Nanobody design against a methylated-DNA--protein-cysteine methyltransferase

The target was a methylated-DNA--protein-cysteine methyltransferase from a Chloroflexia bacterium, a member of a family that repairs alkylated DNA.

Target sequence: MSAIAEAPREPPPVSFPRRDRVWYTRIESPIGPLILAATPEGLREIEFAKSMTEEMFGARLRERGAEPVRVERILDAVPGVRPHLEHAAAELREYFSGQRARFDVPLDWGAMAPFQRAVLEATAAVPFGHLETYAGIARKIGKPGATRAVGNALGRNPIPVIVPCHRVIRSDASIGGYTGGLEIKQQLLSLEGVMLA

Starting nanobody: QVQLQESGGGLVQPGGSLTLSCAASGYALSNRRVGWFRQAPGKENEGVAAITVVLGYPTYADSVKGRFTISRDNAKDTVYLRMNSLKPEDTAIYYCASRLPYRADLKEYDYWGQGTQVTVSS

Computed backbone of the complex, before any changes:
């Protein structure tokens, strides 16, 4: 009878503040299915869902200490979150249809290391149809020797497309890497009128 | 110089089908948005359909959804408008137009074709 003591009321979840709840849903797009994830503060993540299921995405959120809330349709999200998902989806459709160059949807950066935050903010400032280099981003954030670290931070960009890491290339004008794959990076650059040989 | 040329217009009975073509010369369409517009007698020009060519991503006016299909052939630098279930109110001169990649003001198409007549006879 002794070894079965259940958790004392499973309250140990006290280490999980409720503000970590993340609502997410899948949408279709011309670059493949996407998962959009948002909180009341704004859009938190975009994930390329070609091989990432909603179940896998939810499990990843849980591993990171969030409470994932899957919604089947955007209109099913709670009122504090639904506008962010609606705006993100609408603005992405406008971008893909060639009718939007800038995104206005609020972003929720979440808990993020200062270096990564600086890299992503500098990247967000790269305009539609313009390029920046990894070294150029490093200089803009006051860390000119950090080119490799910039690349690593961009590889962990939680909000691709909207935070435009596809606009960052190598100094020799070669395309560099991209989390969603080089085909998508090339398509996005081509959409923006950028032609890399 | 950059040019667009429409073809495929003609006379068709109500309920019939036509396919319009828009071929580019002097440049590639792959990084452009291409739209079809129409102007009926005594009416203003209206957008019909458009495609973001590199993505193959179409949009349609409500009046033609489900009846018209826009598509592309990148190998031929050509965009197509397949028009099914044609009605007399589809009678118009159809123009194709393209625009360069997005800029701050994305409202205007900068290259236009000469137009092709589509007539849906009663």
């Amino acid at each position: 009878m002794s070894a079965i003591a259940e958790a004392p009321r499973e309250p140990p979840p006290v280490s999980f503040p409720r503000r970590d709840r993340v609502w997410y849903t899948r949408i279709e797009s011309p670059i493949g299915p996407l998962i959009l994830a948002a909180t009341p503060e704004g859009l938190r993540e975009i994930e390329f869902a070609k091989s990432m299921t909603e179940e896998m995405f939810g499990a990843r959120l849980r591993e990171r200490g969030a409470e994932p809330v899957r919604v089947e349709r955007i209109l099913d999200a709670v009122p504090g979150v639904r506008p962010h998902l609606e705006h993100a989806a609408a603005e992405l459709r406008e971008y893909f249809s060639g009718q939007r160059a800038r995104f206005d949807v609020p972003l929720d950066w979440g808990a993020m290391a200062p270096f990564q935050r600086a890299v992503l903010e500098a990247t967000a400032a790269v305009p539609f149809g313009h390029l920046e280099t990894y070294a150029g981003i490093a200089r803009k954030i006051g860390k000119p020797g950090a080119t490799r670290a910039v690349g690593n931070a961009l590889g962990r960009n939680p909000i691709p497309v909207i935070v435009p890491c596809h606009r960052v290339i190598r100094s020799d004008a070669s395309i560099g890497g991209y989390t969603g794959g080089l085909e998508i990076k090339q398509q996005l650059l081509s959409l923006e009128g950028v032609m890399l040989a | 110089q950059v040019q667009l040329q429409e073809s495929g217009g003609g006379l068709v009975q109500p309920g019939g089908s036509l396919t319009l073509s828009c071929a580019a010369s002097g440049y590639a369409l792959s990084n452009r948005r291409v739209g079809w517009f129409r102007q009926a007698p005594g009416k203003e020009n209206e957008g019909v359909a458009a495609i973001t060519v590199v993505l193959g991503y179409p949009t349609y006016a409500d009046s033609v959804k489900g009846r018209f299909t826009i598509s592309r052939d990148n190998a031929k630098d050509t965009v197509y408008l397949r028009m099914n279930s044609l009605k007399p109110e589809d009678t118009a001169i159809y123009y194709c137009a393209s625009r360069l990649p997005y800029r701050a003001d994305l409202k205007e198409y900068d290259y236009w074709g000469q137009g092709t007549q589509v007539t849906v006879s009663s």

The site comprised two helical stretches of the target, one carrying Phe96 and Ser97 and the other Gln187, Ser190 and Leu191, with nearby loops including Pro30, Gly98 to Ala101 and Phe128. All structures and effects described here were computed, not measured. Numbering runs sequentially along each chain, without an antibody scheme. Every replacement was in the nanobody, and each design was built on and compared with the current lead, initially the starting sequence.

The first design combined Thr52Tyr in CDR2 with Tyr102Asn in CDR3. Thr52 had packed against the target's Phe96 and Ser97 and hydrogen-bonded to their backbone, while Tyr102 only grazed target residues 98 to 100 and Phe128. The pair was predicted to be very harmful. No reliable binding pose emerged, perhaps because a tyrosine ring could not fit where threonine had lain so close to the target.

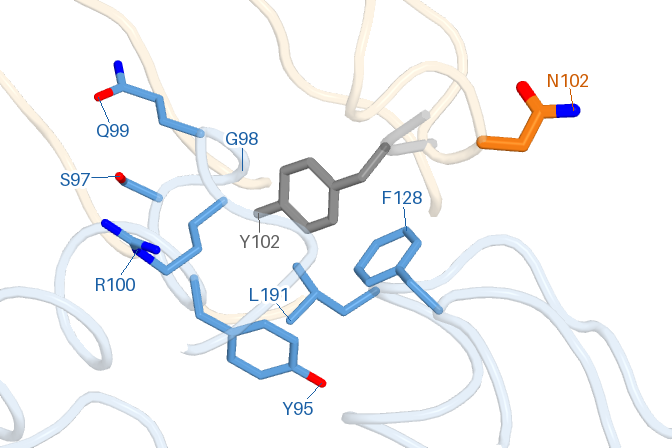
Tyr102Asn overlaid on the earlier pose near target Gly98, Gln99, Arg100 and Phe128, with the old side chain gray, the new one orange and target residues blue. The close-ups each come from a single predicted structure, whose polar contacts are dashed; the description keeps to bonds found in a majority of the models.

Tyr102Asn was then made alone, removing the same glancing contacts. Predicted affinity was higher, and this became the current lead. Asn102 found no stable partner, while the binder's Thr52 shifted its packing from target Phe96 to Leu191. A smaller residue may have let the nanobody settle better, and the result pointed to Thr52Tyr as the earlier problem.

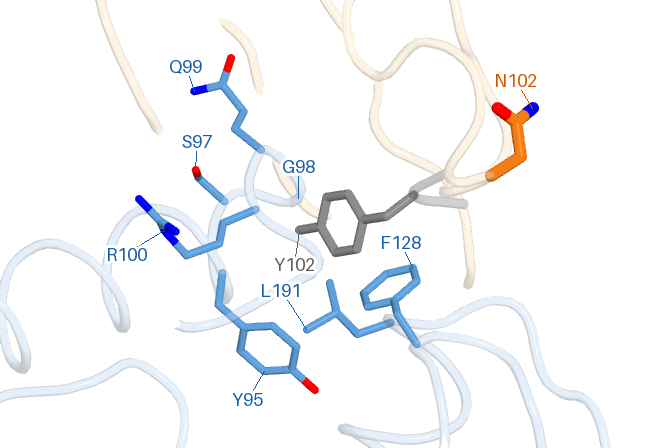
Tyr102Asn beside target Gly98, Gln99, Arg100 and Phe128.

Asn31Arg changed a CDR1 residue that lightly brushed the target's Ser190, Gly193 and Met195. It was predicted to diminish binding sharply in this background. The complex could no longer be placed with confidence, and the loss of such faint contacts did not explain why.

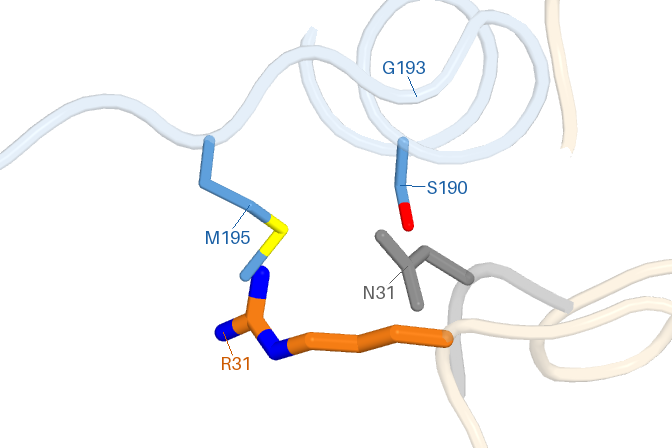
Asn31Arg overlaid on the earlier pose near target Ser190, Gly193 and Met195.

Arg33Met, Thr52Glu and Tyr57Phe came together. Arg33, in CDR1, had hydrogen-bonded to the target's Ser97 backbone and leaned on Gln99. Thr52 bonded to the backbone of target Phe96 and Ser97, and Tyr57, in CDR2, lay against target Pro30, Arg93, Phe96 and Ser97. The combination was computed to be strongly unfavorable, with no dependable pose. Methionine cannot replace arginine's hydrogen bonding, and glutamate may have put a charge near backbone carbonyls, but the effects could not be separated.

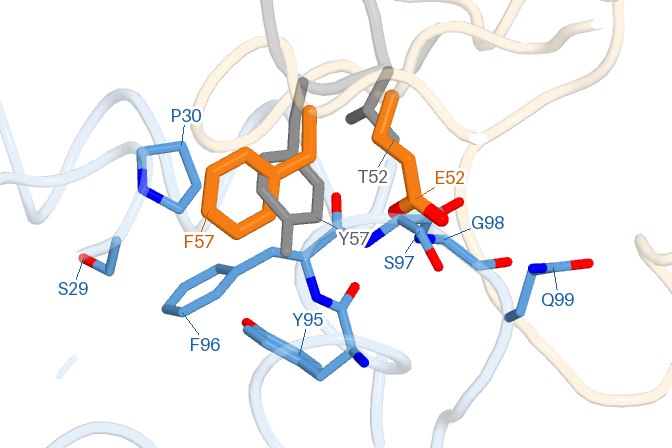
Thr52Glu and Tyr57Phe overlaid on the earlier pose near target Pro30, Phe96 and Ser97.

Asn31Phe put an aromatic ring where asparagine skimmed the target's Ser190, Gly193 and Met195. Predicted affinity was lower. Phe31 did pack against those same residues, so more contact was not enough; a wholly nonpolar group may have been a poor match for this partly polar edge.

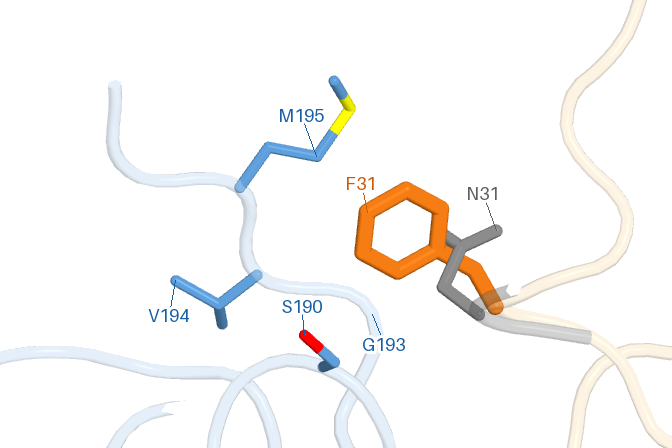
Asn31Phe beside target Ser190, Gly193 and Met195.

The next design joined Arg33Ser to Arg103Asn and Leu106Tyr in CDR3. Arg33 held the target's Ser97 backbone, Leu106 rested on target Gln99 and Arg100, and Arg103 had no regular partner. The set was predicted to be severely harmful and gave no trustworthy pose. Serine was probably too short to make arginine's bond, though the larger residue at 106 could also have contributed.

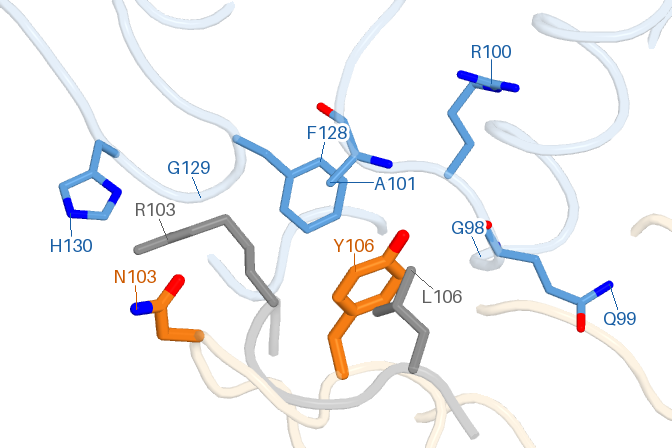
Leu106Tyr and Arg103Asn overlaid on the earlier pose near target Gln99, Arg100 and Phe128.

Arg33Leu, Tyr57Asp and Arg103Met again altered the arginine bonded to target Ser97, along with the ring covering target Pro30 and Phe96 and a residue without steady contacts. Predicted affinity was far lower, and the pose became uncertain. Leucine has no side-chain hydrogen-bond donor, and aspartate offered a small charged group to a largely nonpolar patch; either might have been enough.

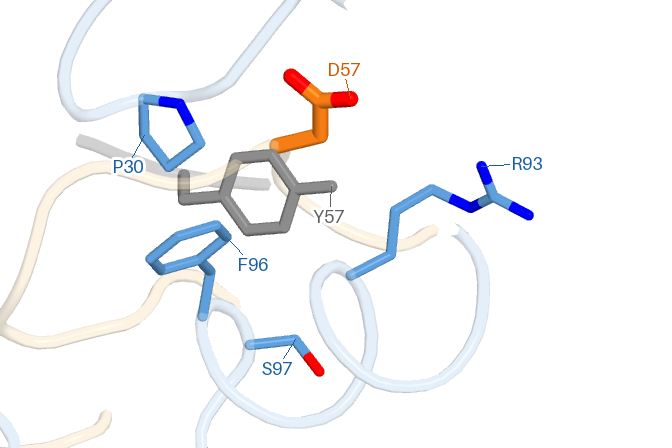
Tyr57Asp overlaid on the earlier pose near target Pro30, Arg93, Phe96 and Ser97.

Ser30Arg in CDR1 and Gly56Asn in CDR2 accompanied the reversion Asn102Tyr. Ser30 had just reached the target's Ser190, and the other two had no lasting contact. This design was computed to be unfavorable. Arg30 and Asn56 added no contacts. Tyr102 packed on target Arg100, Ala101 and Phe128, but the binder's Arg33, Thr52 and Pro101 lost packing on target Gln99, Leu191 and Glu192, respectively. The ring may have gained its contacts at their expense.

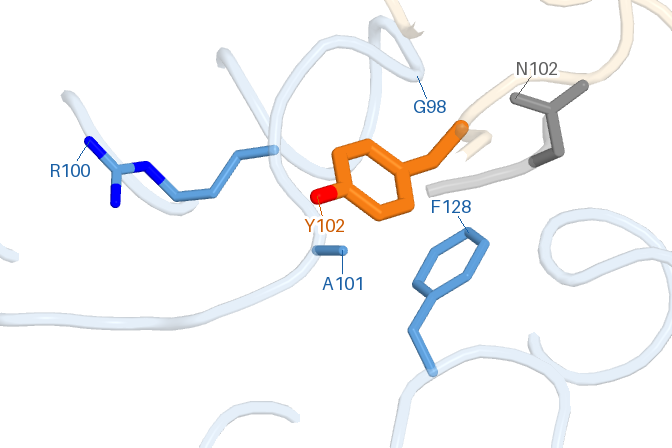
Asn102Tyr near target Arg100, Ala101 and Phe128, with the earlier binder overlaid on the new pose.

Thr52Val was paired with Pro101Leu in CDR3. Thr52 had its backbone bonds to target Phe96 and Ser97, and Pro101 touched target Phe128, Leu191, Glu192 and Gly193. The pair was predicted to boost binding and became the current lead. Val52 packed on target Ser97 and Leu101 on target Leu191, while the binder's Val54 and Leu55 lost contact with target Leu191 and Phe96, respectively. Threonine's hydrogen bonds were thus dispensable here. Valine's similar shape and a leucine-to-leucine contact plausibly suited the surface, though neither replacement was tested alone.

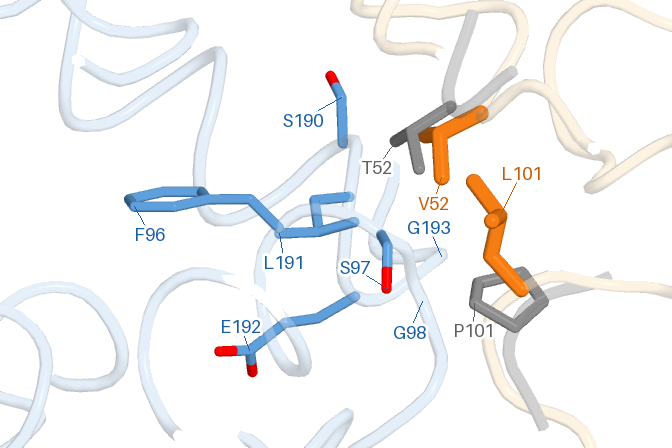
Pro101Leu and Thr52Val near target Phe96, Ser97, Leu191 and Glu192.

Tyr57Thr and Arg99Ile followed. Tyr57 had covered the target's Pro30, Phe96 and Ser97, and the binder's Arg99, in CDR3, hydrogen-bonded to the target's Gly98 backbone. Together they were computed to be highly unfavorable. No convincing pose remained, probably because a broad packing surface, a polar anchor or both were needed.

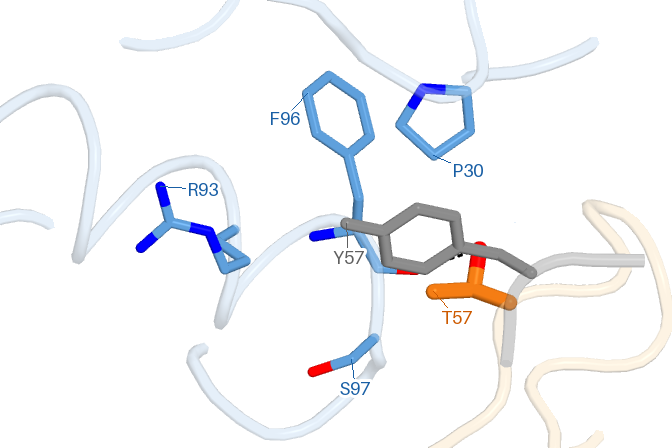
Tyr57Thr near target Pro30, Arg93, Phe96 and Ser97.

Leu55Gly, Tyr57Phe and Leu101Ala each trimmed a side chain. Leu55, in CDR2, had touched the target's Pro30, Gln187 and Leu191, Tyr57 the patch around target Phe96, and Leu101 target Leu191. The design was predicted to diminish binding greatly, and its placement was unreliable. Removing two leucines likely cost much hydrophobic packing, which left the role of the tyrosine hydroxyl unresolved.

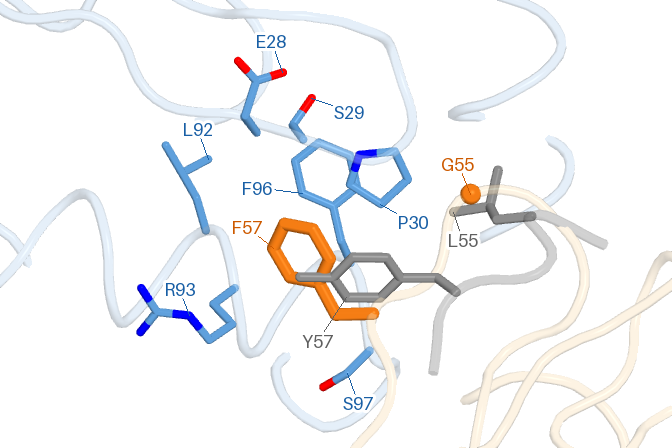
Tyr57Phe and Leu55Gly near target Pro30, Arg93, Phe96 and Ser97.

Leu55Glu and Leu101His made the same two leucines, both lying against target Leu191, polar. Predicted affinity was much lower, again without a secure pose. Burying a carboxylate or an imidazole against nonpolar residues would be costly, which suggested that size alone was insufficient at one or both positions.

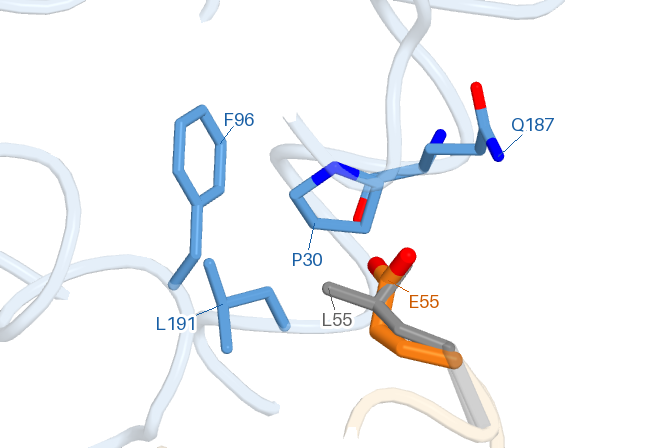
Leu55Glu overlaid on the earlier pose near target Pro30, Phe96, Gln187 and Leu191.

Asn31Arg returned, now with Val54Phe in CDR2 and Ala104Pro in CDR3. Val54 had packed on the target's Ser190, while Asn31 and Ala104 had no consistent partners in this lead. The combination was predicted to be helpful and was carried forward as the current lead. Arg31 hydrogen-bonded to target Ser190 and lay along Met195, and Phe54 spread across target Gln187, Ser190 and Leu191. The binder's Val52 gained target Leu191, Leu55 released target Gln187, and Pro104 stayed clear. Fuller coverage of this helix may explain the gain, though no single replacement could be credited. Given its earlier showing, Arg31 apparently depended on the residues around it.

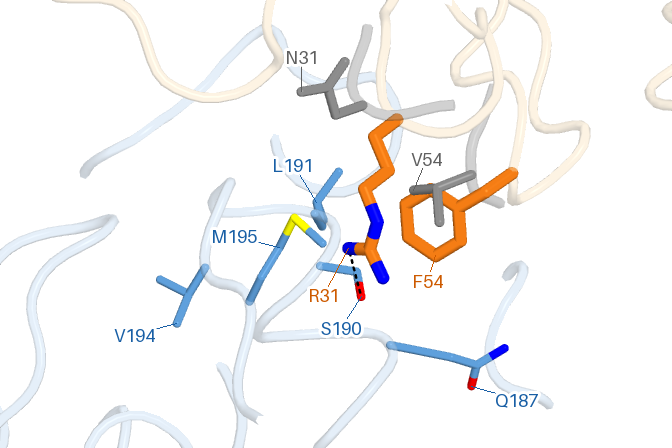
Val54Phe and Asn31Arg near target Gln187, Ser190, Leu191 and Met195.

Gly56Asp and Arg103Ala changed two residues with no persistent target contact. They were predicted to be harmless, with no clear gain, and the lead was kept. Neither new side chain engaged the target, which probably explained the tolerance, although the binder's Asn102 moved from target Phe128 to Gly193.

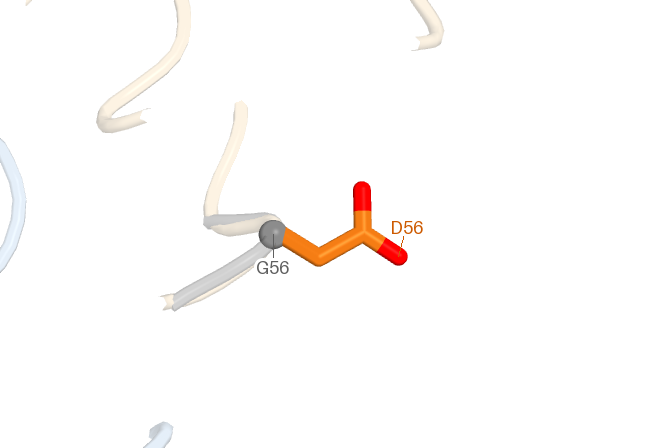
Gly56Asp, with no target residue close enough to draw.

Asn102Leu replaced a residue that by now packed on the target's Phe128 and hydrogen-bonded to its Glu192 backbone. It was computed to be unfavorable. Leu102 made only glancing contacts. The binder's Pro104 came onto target residues 99 to 101, while Arg33, Val52 and Leu106 each lost some packing. As with tyrosine, a larger, less polar side chain seemed to disturb the fit, and leucine could not supply the hydrogen bond.

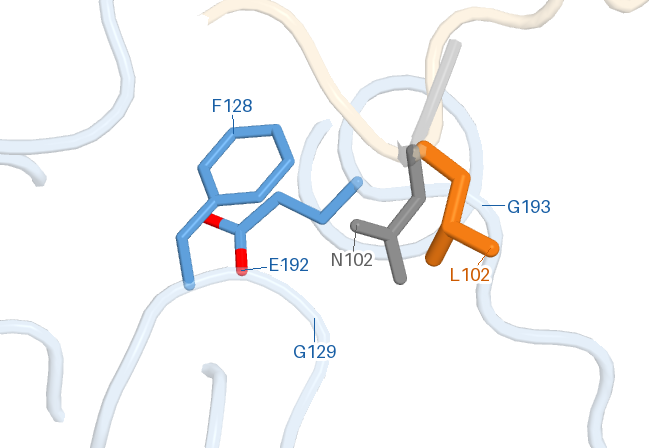
Asn102Leu near target Phe128, Glu192 and Gly193.

Arg33Leu, Phe54Leu and Leu55Tyr were made together. Arg33 now bonded to both the Ser97 backbone and Gln99 of the target, Phe54 covered the helix around target Ser190, and Leu55 touched target Pro30. The design was predicted to be very harmful and yielded no credible pose. Losing the arginine's bonds was a likely cause, but the redistribution of bulk in CDR2 could also have mattered.

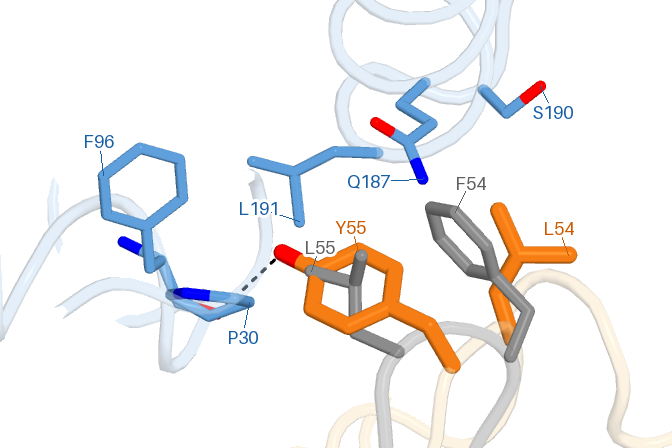
Leu55Tyr and Phe54Leu near target Pro30, Phe96, Gln187 and Leu191.

Ser30Arg and Gly56Asp altered positions that had no steady hold on the target in this lead. Predicted affinity was essentially unchanged, and the pair was not adopted. Both new side chains stayed off the target, presumably leaving their charges in solvent.

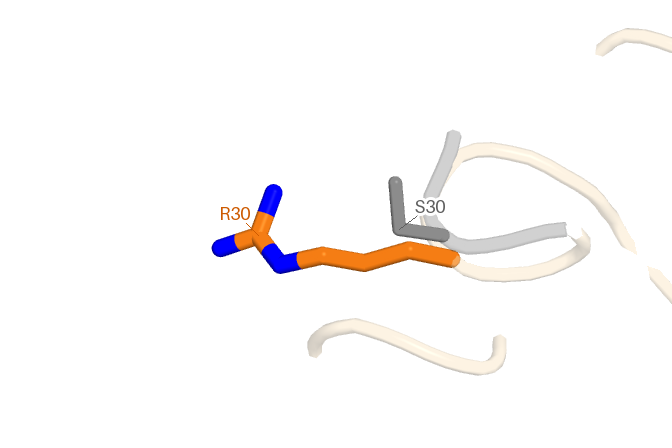
Ser30Arg, with no target residue near enough to show.

Ser30Arg was also paired with Arg103Ala, again at positions without regular contacts. This was computed to be neutral, so the lead stood. Neither residue gained a partner, and the binder's Asn102 again traded target Phe128 for Gly193, apparently at little cost.

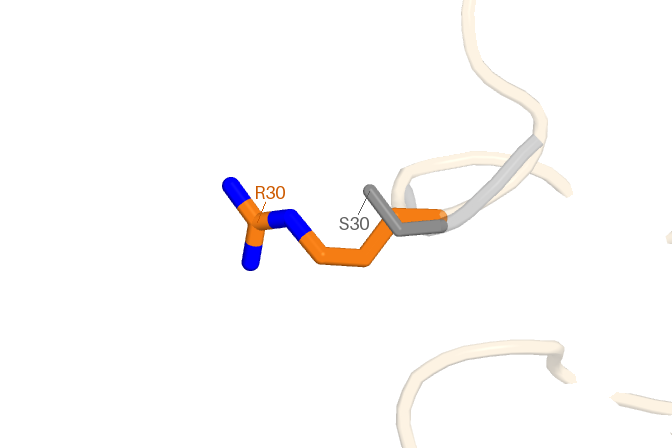
Ser30Arg, without any target residue in drawing range.

The best design overall carried Asn31Arg, Thr52Val, Val54Phe, Pro101Leu, Tyr102Asn and Ala104Pro. Its interface was modelled with confidence, and its predicted affinity was far higher than that of the starting nanobody.

Final sequence: QVQLQESGGGLVQPGGSLTLSCAASGYALSRRRVGWFRQAPGKENEGVAAIVVFLGYPTYADSVKGRFTISRDNAKDTVYLRMNSLKPEDTAIYYCASRLLNRPDLKEYDYWGQGTQVTVSS

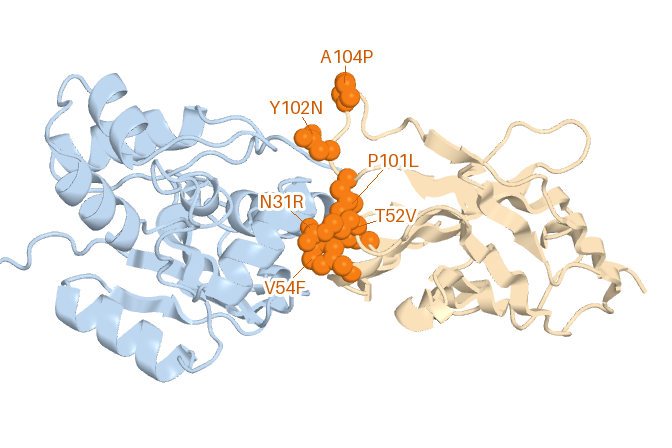
The final complex, with the target pale blue, the binder pale orange and side chains that differ from the start as orange spheres.

For this target, the predictions favored hydrophobic packing bordered by hydrogen bonds. In the binder, that meant a compact valine at 52 and leucine at 101 against target Leu191, an aromatic ring at 54 across the same helix, and Leu55 and Tyr57 over the patch formed by target Pro30 and Phe96. Arg33 and Arg99 bonded to the backbone of target Ser97 and Gly98, and Leu106 rested on the adjoining loop. Asparagine was preferred at 102, while arginine at 31 reached target Ser190 but was favorable only in combination. Binder positions 30, 56 and 103 tolerated the changes tried on the final lead.

The predictions argued against bulk or charge at binder position 52, tyrosine or leucine at 102, phenylalanine at 31, and shrinking the leucines at 55 and 101 or making them polar. Every design that replaced Arg33, Leu55, Tyr57 or Arg99 was predicted to bind far less well, so keeping them was favored, although none was ever replaced on its own.